# Side-chain changes in a minibinder against a lipoprotein

A proline is the landmark of this site on the target, a lipoprotein. It sits in a loop near strands that carry several hydrophobic side chains and a lysine, and a helical stretch completes the surface. The binder is a miniprotein of 87 residues. Nothing here is tested at the bench: every structure and every effect on binding is a model's prediction.

Target sequence, which may be one domain of the protein: MTVAFISGRTRRAGFALAAASAGLLVLSACDKPTPLATVTVGTNSVNAEASCRGENGKALADDKLTGCLSGVKDAKSIDYAPGSTLRLGVDPDVVEDGHKWIALLDGSPITEASAQTYRSFPGADVFSTGGQGAAPKEKKVSIVQVNKDSKPVSVWSFTLKRTS

Starting binder: GPKLSAEELYEEVRRLDVRSDSELEAFKRRFKALAKQAAENPDFDPEMREAGENYAKAVEFVQKPEGGRRFLALFQRDLEAYRRRQQ

In silico complex, binder last:
């Protein structure tokens, strides 16, 4: 009965809702909303605008990028229970025109550059230390948008707070 | 000229390591060169070529040796999976 169901569902699920919503918002407003990134753990989500952006969409200078990755004091936080799946999403505009994004966890990439609007990451990898030392209490998540030339353009920042 | 096969590329990537901050730039250069070997090899499937390009982009953001080793393991995993599909 349900076996013949929905090859199309899995391929469209993360994509269709965002596109439709964005289209309606543009028609309703004079100014476009600034693109958001979203972190989801279980039923909890936080989203934010980029904490760093290049002027007029141009690439960030190297010294500005370093500050963006290390110095965001008021990044939104979300609780993370060990073993949970980390889910990261970006608005469709982030991956248009040859742009991609890279997720960093404490300055270490956990993806190749991605054109998907949504990625899931197994929970064991998020706070794993390989069995050495105490696990940290927090980790910084950074989402870095890159252009066709692999230059960083925008950074979104979040803090994961480990709940035990 | 001849390009590395999937097997040869996997073996070259397996030999990479990075243990100190002073090794980071050499590691990133070598990693990027190997990822571009995948990206530029016309004998590889389009998906593996694109993966190579995307890995070459992302390695520039490695900031610490331990992050480099984790990122290297991701590329190794994808190459191993690709190598198995070729057989």
């Amino acid at each position: 009965m349900t076996v013949a169901f929905i090859s199309g569902r899995t391929r469209r699920a993360g994509f269709a809702l965002a596109a439709a919503s964005a289209g309606l918002l543009v028609l309703s407003a004079c100014d476009k909303p600034t693109p958001l990134a979203t972190v989801t753990v279980g039923t909890n989500s936080v989203n934010a605008e980029a904490s760093c952006r290049g002027e007029n969409g141009k690439a960030l200078a190297d010294d500005k990028l370093t500050g963006c990755l290390s110095g965001v004091k008021d990044a939104k936080s979300i609780d993370y229970a060990p073993g949970s799946t980390l889910r990261l999403g970006v608005d469709p505009d982030v991956v248009e025109d040859g742009h991609k994004w890279i997720a960093l966890l404490d300055g270490s990439p956990i993806t190749e550059a991605s054109a998907q609007t949504y990625r899931s990451f197994p929970g064991a990898d998020v706070f794993s230390t390989g069995g050495q030392g105490a696990a940290p209490k927090e980790k910084k998540v950074s989402i870095v948008q890159v252009n066709k030339d692999s230059k960083p353009v925008s950074v979104w920042s979040f803090t994961l707070k480990r709940t035990s | 000229g001849p390009k590395l096969s999937a097997e040869e590329l996997y073996e070259e990537v397996r030999r990479l390591d990075v243990r100190s901050d002073s090794e980071l730039e050499a590691f990133k250069r070598r990693f990027k060169a190997l990822a571009k070997q995948a990206a530029e090899n016309p004998d590889f499937d389009p998906e593996m070529r694109e993966a190579g390009e995307n890995y070459a982009k992302a390695v520039e953001f490695v900031q610490k040796p331990e992050g480099g080793r984790r990122f290297l393991a991701l590329f190794q995993r994808d190459l191993e999976a690709y190598r198995r599909r070729q057989q």

Each mutant is made from the best design so far, called the incumbent, and compared with it.

## Phe61 to Leu

The binder's Phe61, on helix 3, rests against the target's Ile102, Leu104, Val144, Val146 and Pro152. With Leu in its place, predicted affinity is higher, and this mutant becomes the incumbent.

Leu61 keeps the contacts with Ile102, Leu104 and Val144, while the binder's Lys57 gains a hydrogen bond to the target's Ser150. Although Leu touches less of the patch, its compact shape may let the helix settle more comfortably.

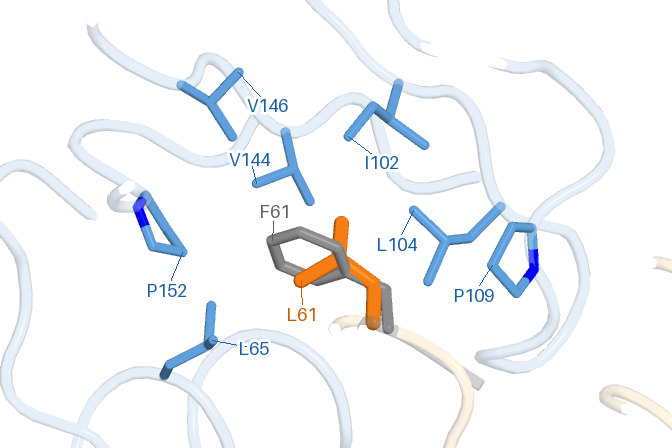
Phe61 to Leu, with the old side chain in gray, the new one in orange and target residues, including Ile102, Leu104 and Val144, in blue. Dashes in these pictures mark polar contacts in a single prediction; a bond that most other predictions lack is treated as absent in the text.

## Asn54 to Asp

Asn54, also on binder helix 3, hydrogen-bonds to the target's Lys100 and lies against Glu112 and Ala113. Both its side chain and its backbone form hydrogen bonds with the backbone of Ala113. The change to Asp brings a large predicted loss and is dropped.

The mutant cannot be placed reliably on the target. Asp has nearly the shape of Asn but lacks the amide NH2, so the likely cost is a missing hydrogen-bond donor for the target's backbone.

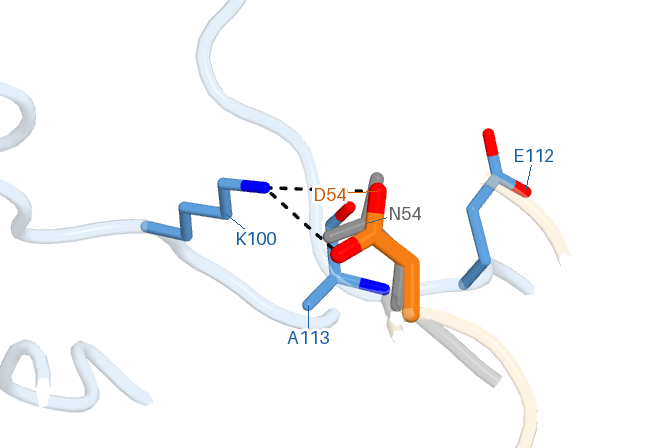
Asn54 to Asp, beside the target's Lys100, Glu112 and Ala113.

## Asn54 to Trp

Trp puts a broad aromatic ring where the binder's Asn54 bonds to the target's Lys100 and Ala113. Predicted affinity is far lower, and the incumbent stands.

No dependable complex emerges. The two backbones meet closely here, and a ring this bulky may hold them apart.

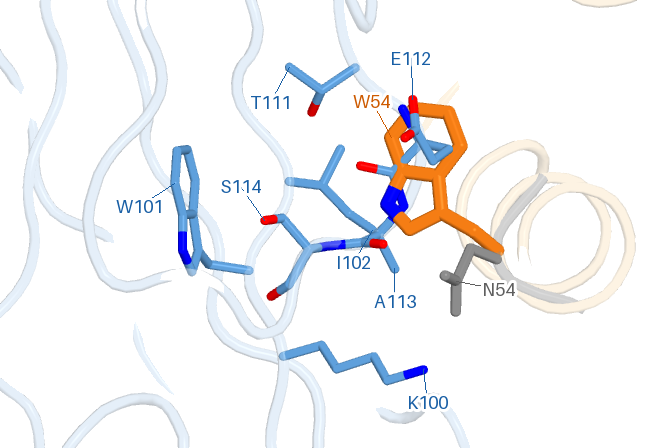
Asn54 to Trp, overlaid on the incumbent's pose near the target's Lys100, Trp101, Glu112 and Ala113.

## Asn54 to His

His offers a smaller, polar ring in place of the amide that links binder position 54 to the target's Lys100 and Ala113. The result is a large predicted loss, so Asn stays.

The binding arrangement is uncertain. His can donate and accept hydrogen bonds, but its ring probably presents them in a geometry that does not match these partners.

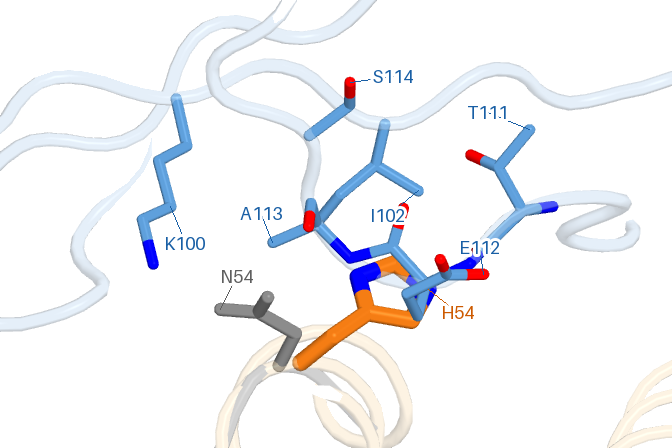
Asn54 to His, overlaid on the incumbent's pose near the target's Lys100, Glu112 and Ala113.

## Leu61 to Met

The binder's Leu61 sits on the target's Ile102, Leu104 and Val144, and Met is a similarly sized but unbranched substitute. Predicted affinity falls sharply, and Leu is retained.

There is no trustworthy pose to inspect. A flexible chain may fit the patch less snugly than a branched one, though that hardly accounts for so large an effect.

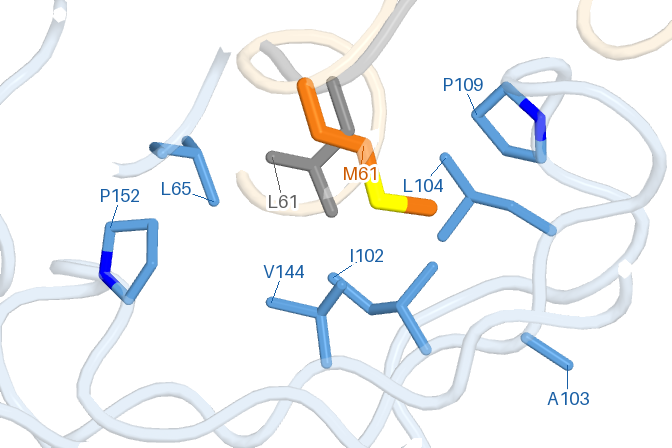
Leu61 to Met, overlaid on the incumbent's pose among the target's Ile102, Leu104 and Val144.

## Tyr55 to Arg

Tyr55, on binder helix 3, leans on the target's Glu112, so Arg would place a positive charge near an acid. This mutant has far lower predicted affinity and is set aside.

The model finds no convincing placement for it. Perhaps the flat ring supplies packing that a mobile, charged chain cannot replace, even with an opposite charge nearby.

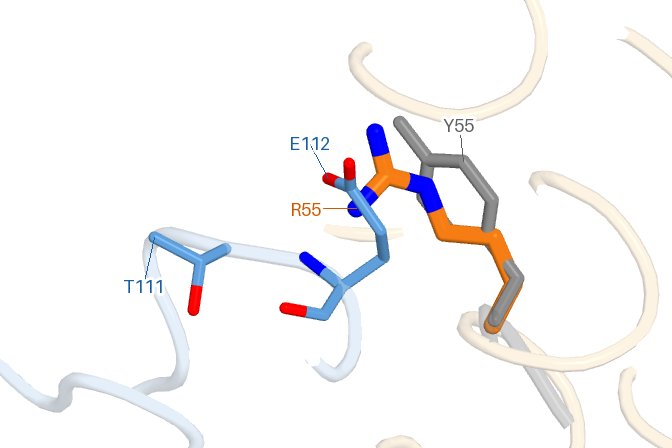
Tyr55 to Arg, overlaid on the incumbent's pose beside the target's Thr111 and Glu112.

## Gln63 to Leu

Gln63, in the binder loop after helix 3, only grazes the target's Leu69 and Gly107. Changing it to hydrophobic Leu gives a large predicted loss, leaving the incumbent in place.

The mutant's contacts cannot be read with confidence. One possibility is that this loop position stays partly in water and needs a polar tip.

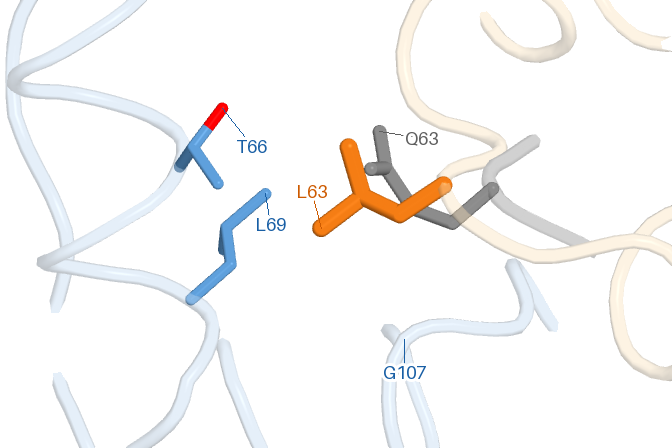
Gln63 to Leu, near the target's Thr66, Leu69 and Gly107.

## Phe71 to Glu

Phe71, on binder helix 4, lies against Pro109, the proline in the target's loop. With Glu there, predicted affinity is much lower, and the change is discarded.

No well-defined pose results. Aromatic rings pair well with proline, and a carboxylate would probably lose that packing while being costly to bury.

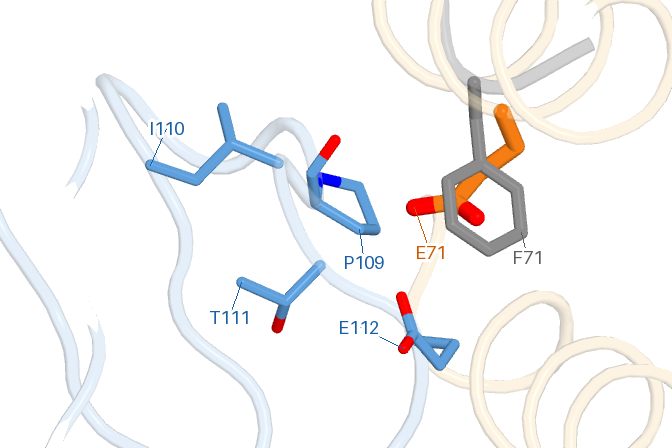
Phe71 to Glu, overlaid on the incumbent's pose near the target's Pro109 and Ile110.

## Gln63 to Arg

Arg brings a longer, positively charged side chain to the binder loop where Gln63 brushes the target's Leu69 and Gly107. A large predicted gain follows, and the new incumbent carries both Leu61 and Arg63.

Arg63 hydrogen-bonds to Thr66 in the target's helical stretch. Elsewhere, the binder's Lys57 now touches the target's Lys100, and the binder's Arg70 loses a hydrogen bond to the backbone of the target's Ser128. Reach and polarity together may explain the predicted gain, since Gln is shorter and the Leu side chain cannot form hydrogen bonds.

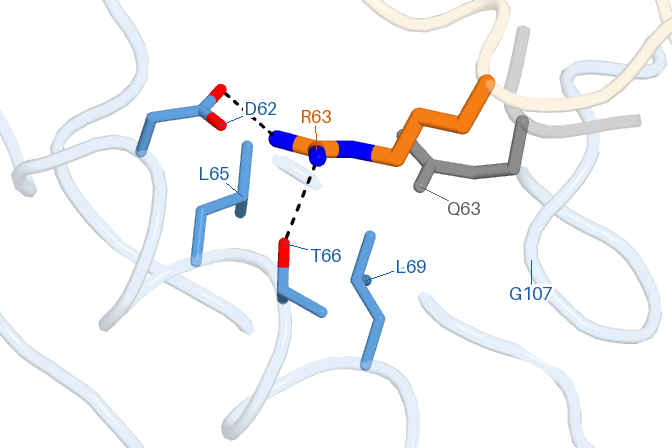
Gln63 to Arg, with the target's Asp62, Leu65, Thr66 and Leu69.

## Asn54 to Asp

In the binder that now carries Arg63, Asn54 still bonds to the target's Lys100 and Ala113. Asp once more lowers predicted affinity greatly and is not kept.

The pose is again unresolved. The added bond at position 63 apparently cannot make up for losing the amide.

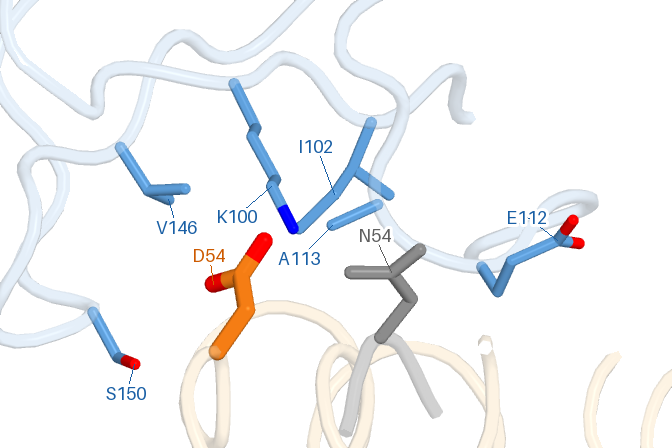
Asn54 to Asp, overlaid on the incumbent's pose near the target's Lys100, Ile102, Glu112 and Ala113.

## Gly67 to Asn

Gly67, on binder helix 4, makes only glancing contact with the target's Ser108. Giving it an Asn side chain produces a large predicted loss, so Gly remains.

No reliable structure shows why. Asn might disturb the local backbone or the approach to the target's loop, but this is conjecture.

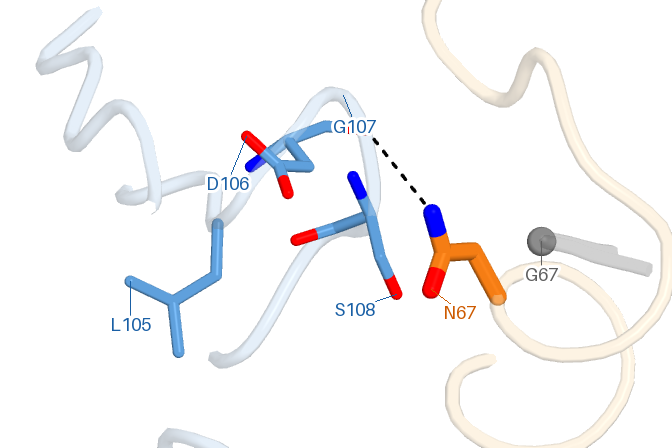
Gly67 to Asn, beside the target's Asp106, Gly107 and Ser108.

## Asn54 to Glu

Glu, an acid with more reach than Asp, replaces the binder amide that engages the target's Lys100 and Ala113. Predicted affinity drops steeply, and the incumbent is unchanged.

The mutant has no clear binding mode. Like Asp, Glu has no side-chain donor for the backbone of Ala113, and the target's Glu112 may also repel it.

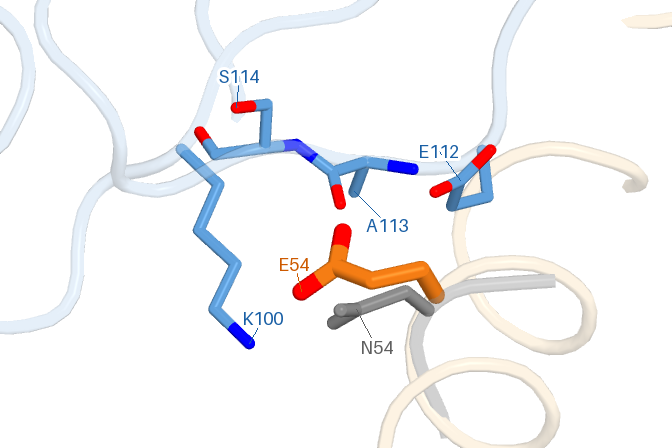
Asn54 to Glu, overlaid on the incumbent's pose near the target's Lys100, Glu112 and Ala113.

## Lys57 to Ile

Lys57, on binder helix 3, touches the target's Lys100, Ala113 and Ser150, with a hydrogen bond to the serine. The Ile mutant shows a predicted gain and takes over as the incumbent.

Ile57 stays against Ala113 and Ser150 but gives up the hydrogen bond and the contact with Lys100. Removing a positive charge from beside the target's lysine plausibly outweighs the lost bond.

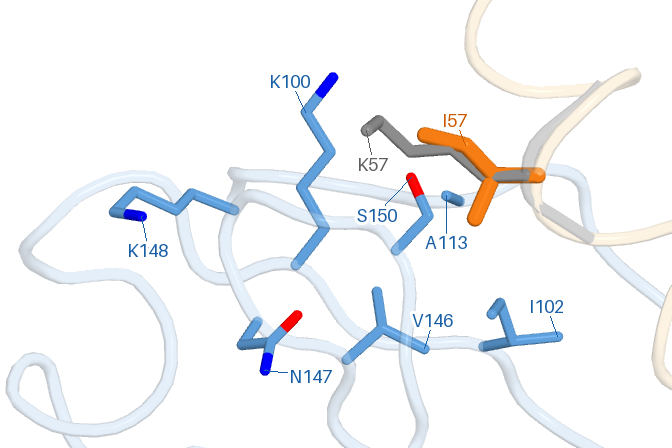
Lys57 to Ile, with the target's Lys100, Ala113 and Ser150.

## Leu61 to Tyr

Tyr returns an aromatic ring to the spot where the binder's Leu61 meets the target's Ile102, Leu104 and Val144. Predicted affinity is lower, so Leu keeps its place.

Tyr61 spreads across the target's Leu65, Ile102, Pro109, Val144, Val146 and Pro152. However, it leaves Leu104, and the binder's Arg63 no longer rests against the target's Thr66. As with Phe, the wider ring may shift the binder at the expense of neighboring contacts.

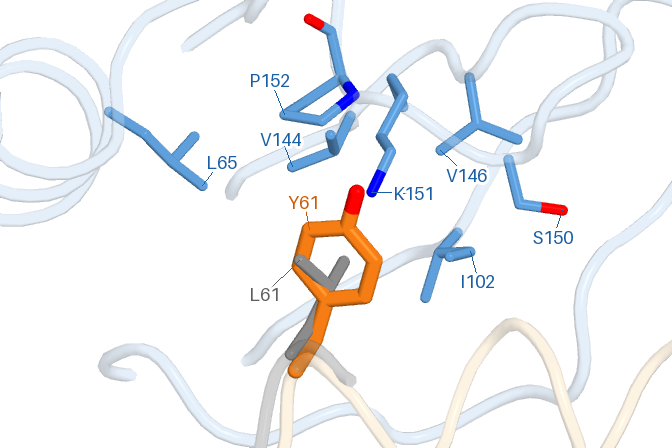
Leu61 to Tyr, among the target's Leu65, Ile102, Val144, Val146 and Pro152.

## Arg70 to Glu

Arg70, on binder helix 4, scarcely reaches the target's Ser108, and Glu reverses its charge. Predicted affinity is about the same, and the change is not carried forward.

Glu70 makes no consistent contact with the target, which suggests that charge matters little at this peripheral position.

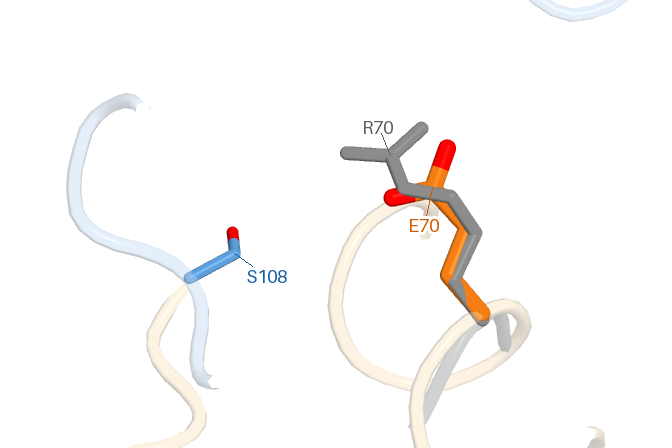
Arg70 to Glu, near the target's Ser108.

## Gly67 to His

His adds a polar ring where the binder's Gly67 skims the target's Ser108. The change leaves predicted affinity essentially level, and the incumbent stays.

His67 lies against the target's Gly107 and Ser108 and hydrogen-bonds to the backbone of Gly107. These contacts may only offset the cost of fitting the ring. Because His is tolerated, size alone cannot explain the predicted loss with Asn.

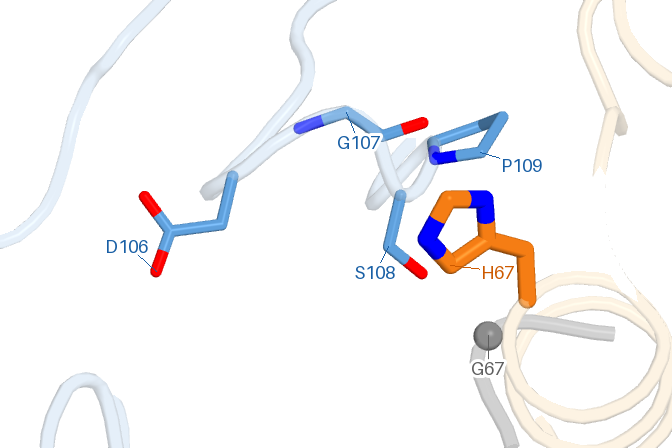
Gly67 to His, beside the target's Gly107, Ser108 and Pro109.

## The final design

The best design of the series combines Phe61 to Leu, Gln63 to Arg and Lys57 to Ile. Its predicted affinity is far higher than that of the starting binder, and its interface is modelled with confidence.

Final binder: GPKLSAEELYEEVRRLDVRSDSELEAFKRRFKALAKQAAENPDFDPEMREAGENYAIAVELVRKPEGGRRFLALFQRDLEAYRRRQQ

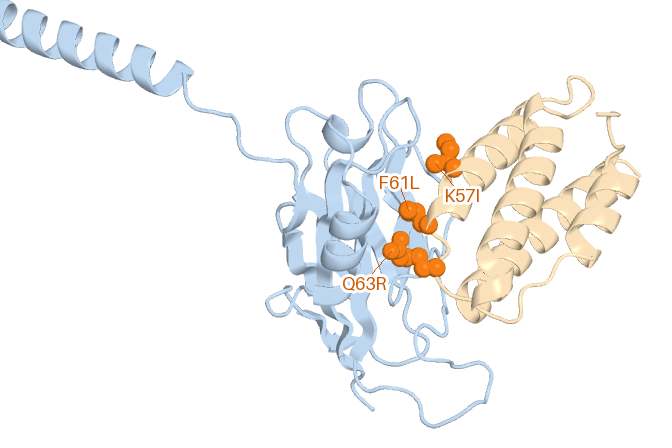
The whole final complex, with the target in pale blue, the binder in pale orange and the changed side chains Ile57, Leu61 and Arg63 as orange spheres.

## What this target wants from a binder

Along binder helix 3, the predictions favor Asn at position 54, bonded to the target's Lys100 and the backbone of Ala113. Asp, Glu, His and Trp all bring large predicted losses there. At position 57, near the same lysine, uncharged Ile is preferred to Lys. At position 61, compact, branched Leu suits the target's hydrophobic strands better than Phe or Tyr, and far better than Met. In the following loop, the predictions favor Arg at position 63, long and polar enough to bond with the target's Thr66, and strongly disfavor Leu.

They also favor keeping the binder's Tyr55 against the target's Glu112 and its Phe71 against Pro109, although only one charged substitute is tried for each. The binder's Ala58, Val62 and Leu74 add nonpolar contacts whose importance is untested. At the edge, Glu at position 70 and His at position 67 make little predicted difference, while Asn at position 67 is a change to avoid.